Our target is the TubC N-terminal docking domain-containing protein from Burkholderiaceae: MTPLEIWIECRRNRITLAVDGDRLTWRGPKDAADRLLPVMRTNREALRECARELAGLPIEDGPFLPFVPCLTPEQMKEWQKELFDAVTELARLEHWTDAHYDNVVLTVERQPVSTLRPDLTYFRERLAKVRTPHKS

Our starting design is a minibinder of 72 residues: SPEEEVKEYYRNRLESEIQFHRDVLEAIEAGDKYGGVYDVDEDEPLYEFDHIKNSREQIAYYASMIATVYGR

Predicted complex (target, then binder):
């Protein structure tokens, strides 16, 4: 299983993964966690790296998130910039209306850090489809 | 349309986040045991966590984002 597949399986079982310093942490139902702990431990290093990329700072008007000191404000800003750039390029290539572009940018600015990487994957895959001449 | 595909992606994404937290609240009401935050390698929790408060706040946040994108 890839780190993303493990993350998705955890979410299906209501388990949240995070990083606290150099610790990989979980929260959620104990019985589901006991079933998934072997997979989480086997993939601990890859999951920790993935969770560091997804770890967030508190969002002012958003959901309460535990403090996670593994990301700097600069690292979070870089992930948001990559997502913003992907959205902006897609908007140019697909000729989005200004209203639609503004709504998507607002979503990028307000979304939890934990969703940045899945959304970046979506927009990058869509960009590849738009750019690829061999699309059947 | 390309715009409608992106709108559908984000609507589904945000509704999936809401449903995740509704499922958490339902599971707790049904008696599922939620504890604190755990290190993967440890049996003792690192600290306590208010799962009900967190999930209620997440639902409100994602509902606000849906209203912004879709004009509810």

Let's walk around the site. The binder's first helix runs along a helical face of the target that includes W96, H100, T107, D119 and F123, then reaches the target's R11 and R14. A long binder loop follows, pairing its backbone with the target's strand at L24 and W26, among several arginines. The binder's second helix comes back toward the target's T107 and R110.

All the structures here are models, and every effect on binding is a computed estimate, untested by experiment. Each variant mutates the best binder so far, which we'll call the template.

We begin with Y10F and E17Q, and binding probably persists unchanged. Both sit in the first helix. Phenylalanine keeps the ring against the target's T107 and F123, trading contact with D119 for V104, while glutamine gives up a salt bridge to target R11. The binder's Y9 and R13 gain hydrogen bonds, which may offset the losses. We keep the starting template.

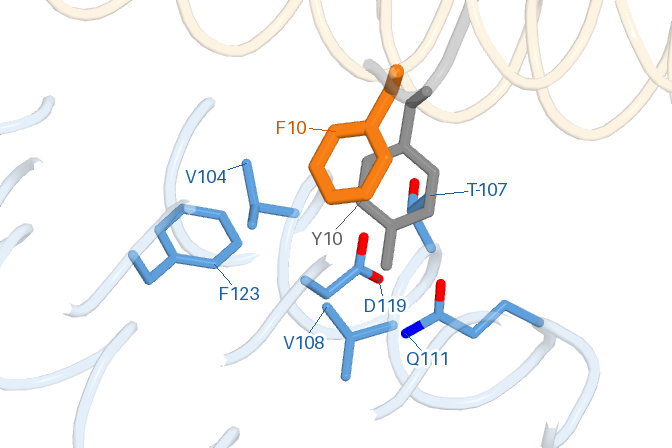
Y10F, with the old side chain in gray, the new one in orange and target residues, including V104, T107, D119 and F123, in blue. The close-ups each come from a single predicted structure, whose polar contacts are dashed; the text counts only contacts that most of the models share.

Y34V, in the binder's loop: predicted binding is down against the template. Tyrosine lies against the target's G28 and P29 and hydrogen-bonds to its R14. Valine keeps only the G28 contact, presumably because it is too short to span this patch and has no hydroxyl to offer.

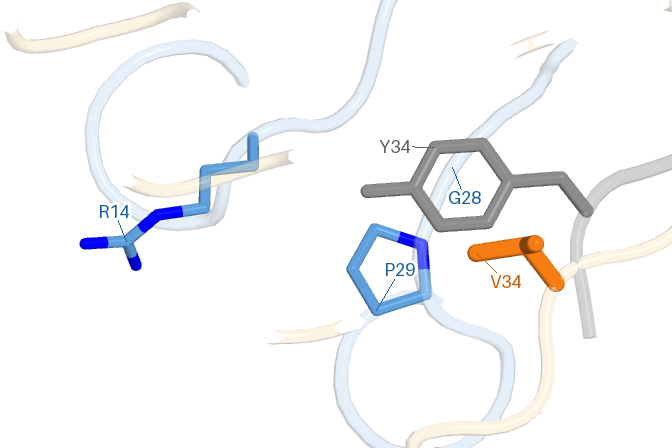
Y34V beside the target's R14, G28 and P29.

With G35S and D41Y in the loop, modeled binding is weaker than the template's. Where glycine just brushes target G28, serine hydrogen-bonds to it and meets the target's W26 and K30. Tyrosine leans on the target's R41 and R44 and bonds to the R41 backbone, but loses aspartate's salt bridge to R44. So added contacts need not help. The cost may be the lost charge or glycine's lost flexibility, and we can't separate the two.

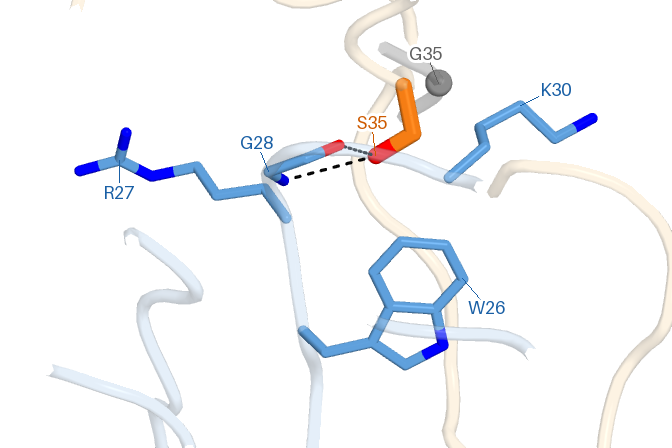
G35S with the target's W26, R27, G28 and K30.

D32E with Y70E: a better binder, by prediction. In the loop, the longer glutamate keeps the salt bridge to target R14 and also reaches target P29. In the second helix, position 70 goes from no stable contact to grazing target N103. Nearby, the binder's M65 gains contact with target P112, and its T68 with target T107 and R110. Either mutation could be responsible, and both go into the new template.

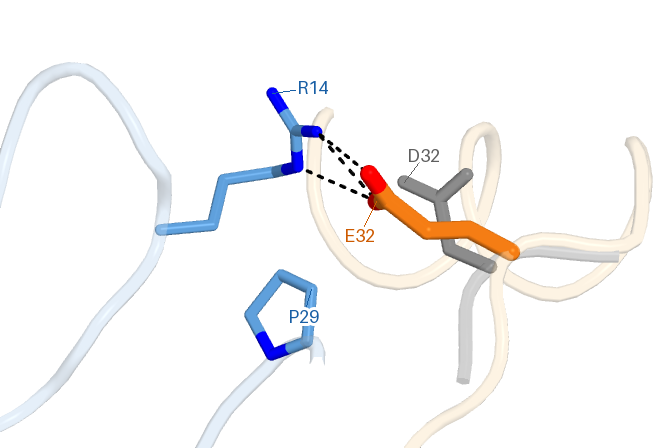
D32E next to the target's R14 and P29.

For the P2N and F20V variant, binding probably deteriorates. At the start of the first helix, asparagine keeps proline's contact with target E94 and makes a backbone hydrogen bond to target R126. Farther along, phenylalanine rests against the target's R11 and R14, whose flat charged groups suit an aromatic ring, and valine holds neither. The binder's E17 and Y34 also lose their bonds to those arginines. That makes F20V the likelier cause, though it isn't tested alone.

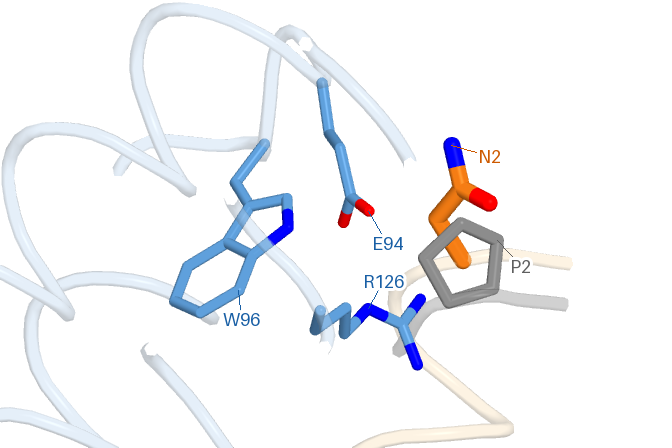
P2N near the target's E94, W96 and R126.

D39I, in the loop, leaves predicted binding flat. Isoleucine still touches target R23 but cannot form aspartate's salt bridge with it, so that charge pair appears dispensable. A tie leaves our template as it is.

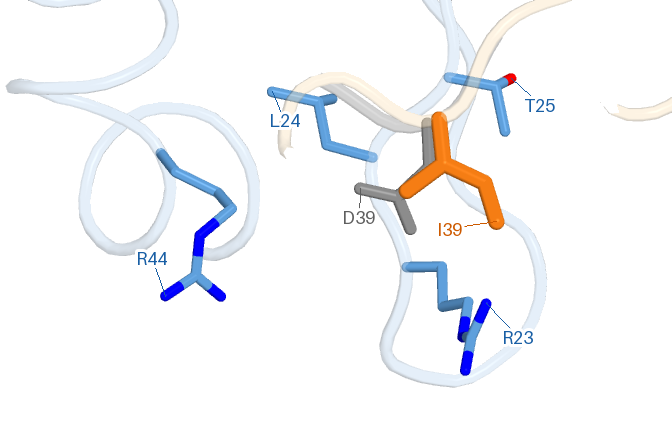
D39I among the target's R23, L24, T25 and R44.

With D41N and S64A in place, we expect about the same binding as the template's. Asparagine drops the loop's salt bridge to target R44, and alanine removes a hydrogen bond from the second helix to target R110. Neither seems essential, which makes lost charge alone a poor explanation for the earlier G35S and D41Y result.

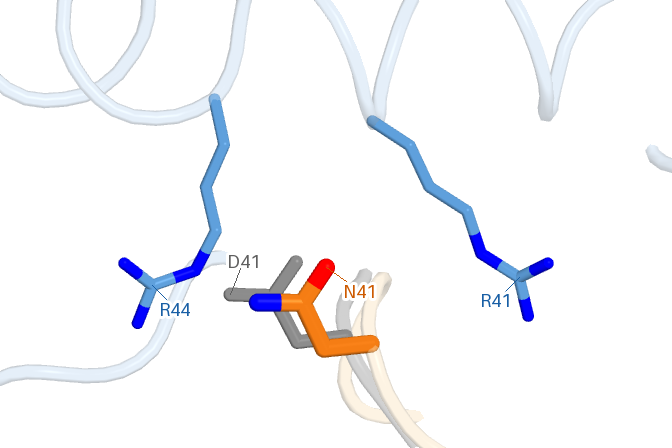
D41N alongside the target's R41 and R44.

S16G: no change in computed binding. Serine and glycine alike only skim target R11. Glycine usually destabilizes a helix, but no penalty is apparent at this spot in the first helix.

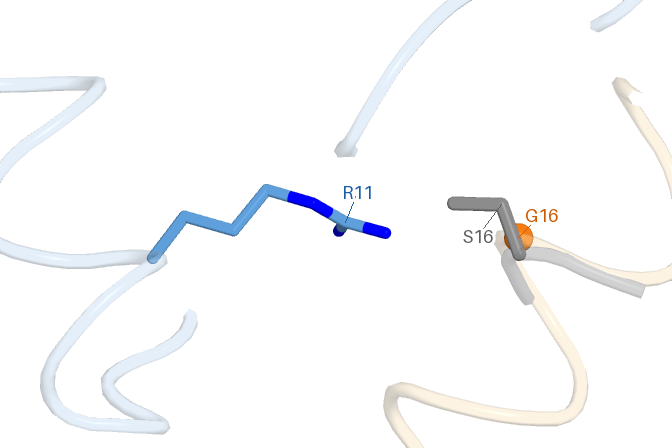
S16G and the target's R11.

For the T68Q variant, binding probably stays where it is. In the second helix, threonine touches the target's L106 and T107 and hydrogen-bonds to its R110, whereas glutamine retains only L106. The contacts don't explain why that loss is tolerated.

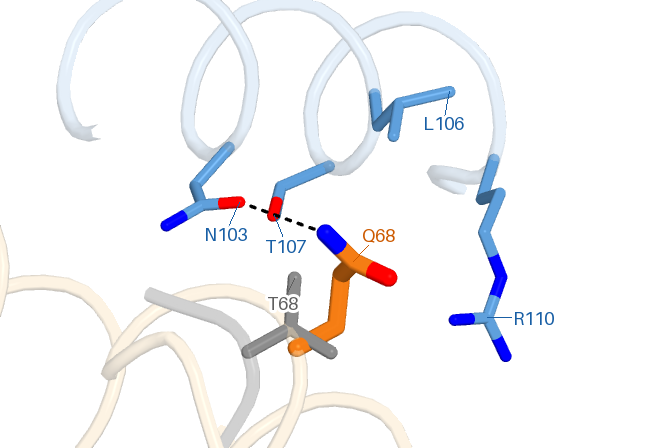
T68Q with the target's N103, L106, T107 and R110.

L14F, in the first helix: predicted binding is up on the template. Leucine has no lasting contact with the target, but phenylalanine settles against its T107 and Q111. The binder's V6 and Y10 also pick up target V104 and Q111, respectively, although the second helix loses contacts with target P112. The larger, flat ring plausibly fills space that leucine leaves open. We carry L14F forward.

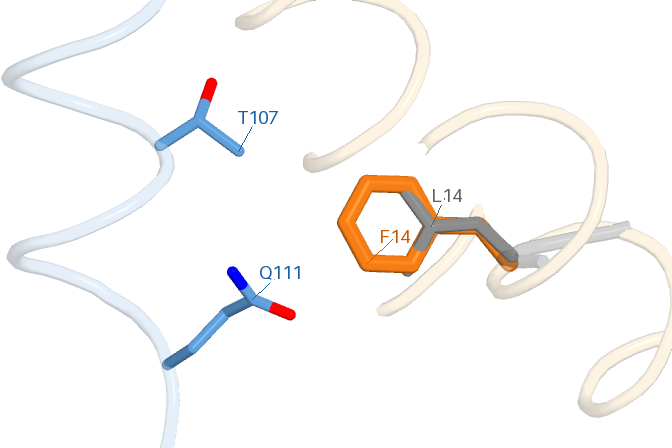
L14F beside the target's T107 and Q111.

With F14R and F49A in place, modeled binding is far weaker than the template's. The binder's new arginine forms a salt bridge with target D119 but abandons the ring's contacts with target T107 and Q111, and the binder's Y10 loses its own hydrogen bond to that aspartate. In the loop, alanine removes the ring that lies against target R27. Losing aromatic contacts at two separate patches may explain the size of the drop, but we can't apportion it.

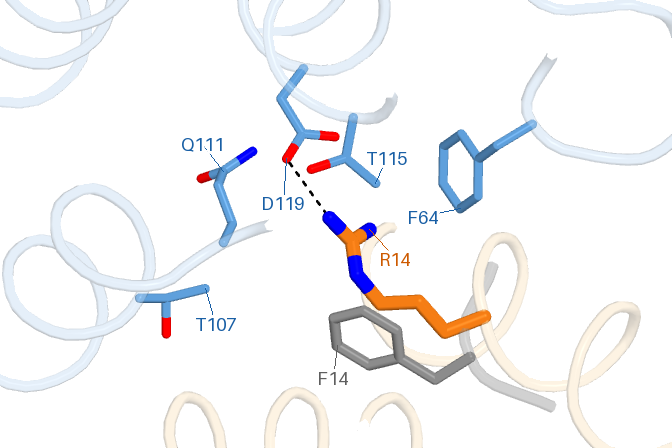
F14R among the target's F64, T107, Q111, T115 and D119.

E3H with F14Y: no predicted change in binding. Early in the first helix, histidine stays against the target's W96 and H100 but loses glutamate's hydrogen bonds to target T97. Tyrosine at 14 keeps contact with target T107 and hydrogen-bonds to Q111, consistent with either aromatic ring serving here. The template keeps E3 and F14.

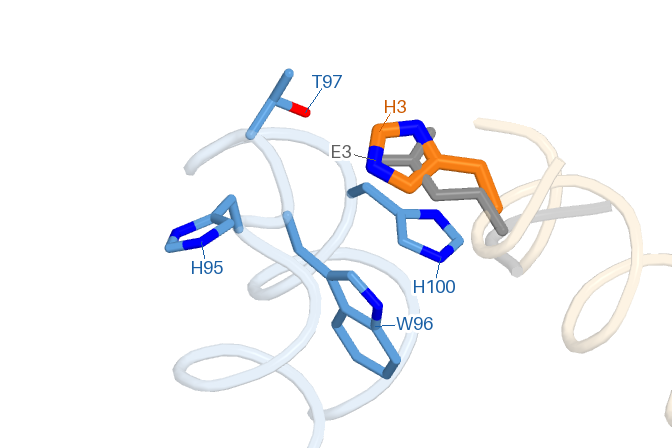
E3H near the target's H95, W96, T97 and H100.

For R13M, binding probably holds steady. This first-helix arginine makes a salt bridge to target D119 and a hydrogen bond to target Q111. Methionine loses both, stays against target T115 and adds target F64. Nonpolar contact may be making up for the polar bonds.

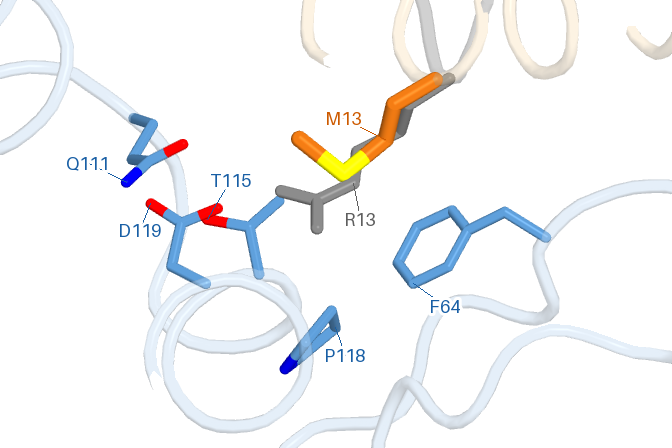
R13M with the target's F64, Q111, T115 and D119.

E3R on the binder: computed binding is level with the template. Arginine, like histidine, keeps the contacts with the target's W96 and H100 and gives up the hydrogen bonds to T97. Since even a reversal is tolerated, charge seems to matter little at this position.

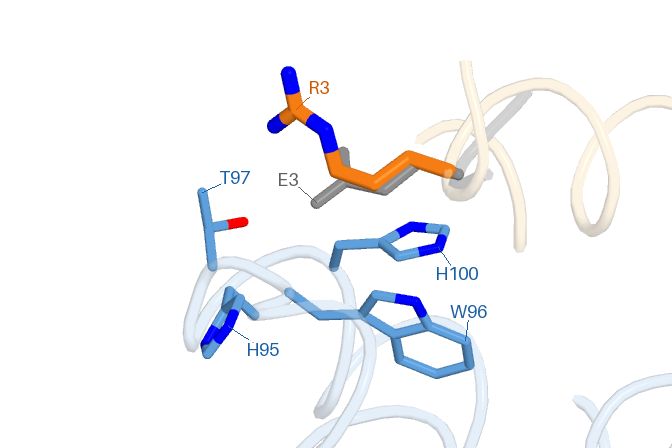
E3R beside the target's H95, W96, T97 and H100.

With R13A and M65L in place, expected binding is about the same as the template's. Alanine sheds arginine's polar bonds and sits by the target's P63 and F64, again suggesting that position 13 is permissive. In the second helix, leucine keeps methionine's contact with target R110 and exchanges target T107 for Q111, apparently a workable hydrophobic substitute.

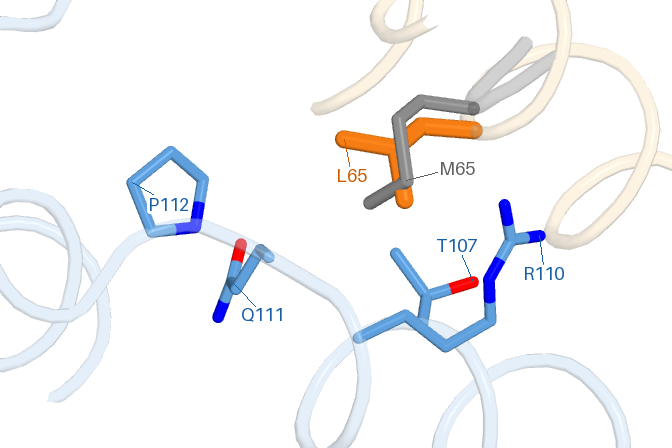
M65L among the target's T107, R110, Q111 and P112.

L46I: no change in modeled binding. Both isomers rest against target R23 from the binder's loop, so moving the branch point seems to make little difference.

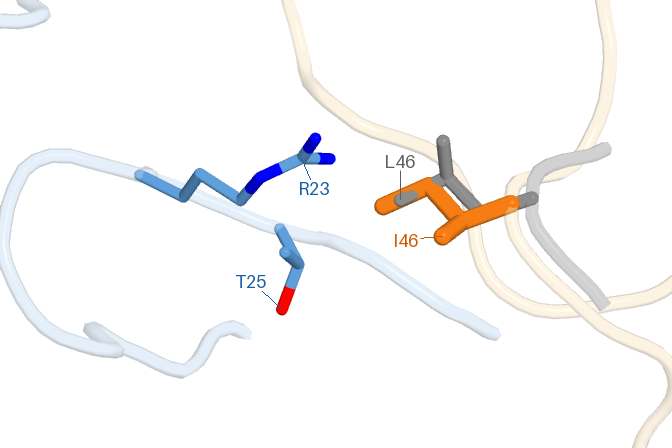
L46I next to the target's R23 and T25.

For the Y10V and Y61K variant, binding probably worsens. The binder's Y10 touches the target's T107, Q111, D119 and F123 and hydrogen-bonds to D119, while valine scarcely reaches T107. In the second helix, lysine loses tyrosine's hydrogen bond to the backbone of target R110 and only grazes target D61. The earlier tolerance of Y10F suggests that the ring at 10 matters, though Y61K may share the blame.

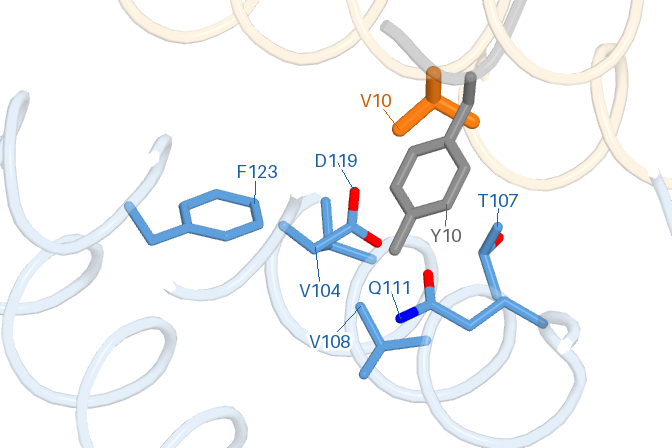
Y10V with the target's T107, Q111, D119 and F123.

So the best design overall carries L14F, D32E and Y70E. It is predicted to bind far better than the start, with a confidently modeled interface. Here is its sequence: SPEEEVKEYYRNRFESEIQFHRDVLEAIEAGEKYGGVYDVDEDEPLYEFDHIKNSREQIAYYASMIATVEGR

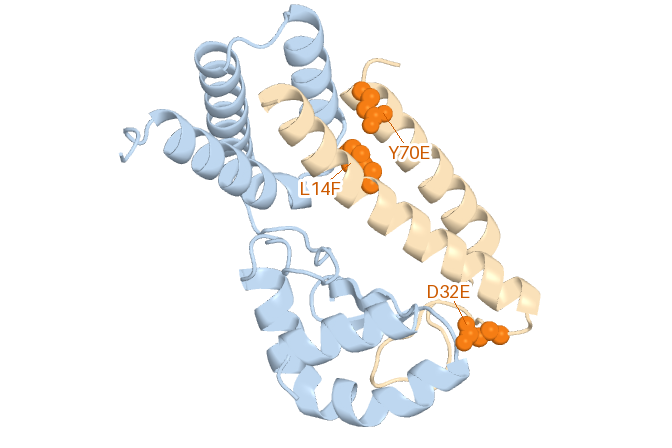
The whole final complex, with the target in pale blue, the binder in pale orange and the side chains that differ from the start as orange spheres.

What, then, does this target want from a binder? The predictions favor aromatic rings at binder positions 10 and 14, around the target's T107 and Q111, with phenylalanine or tyrosine tolerated at either. They favor keeping binder Y34 against the target's G28 and P29, and they favor glutamates at 32 and 70, tested only as a pair. Paired mutations also argue, less directly, for the binder's F20, F49 and Y61, each of which meets an arginine of the target. In the final model, the backbone of binder Y38 and V40 pairs with the target's strand, though no variant tests those positions.

The predictions leave room at binder positions 3, 13, 16, 39, 46, 65 and 68, and several salt bridges appear individually expendable. What they discourage is combining G35S with D41Y and, above all, trading the interface's aromatic rings for small or positively charged side chains.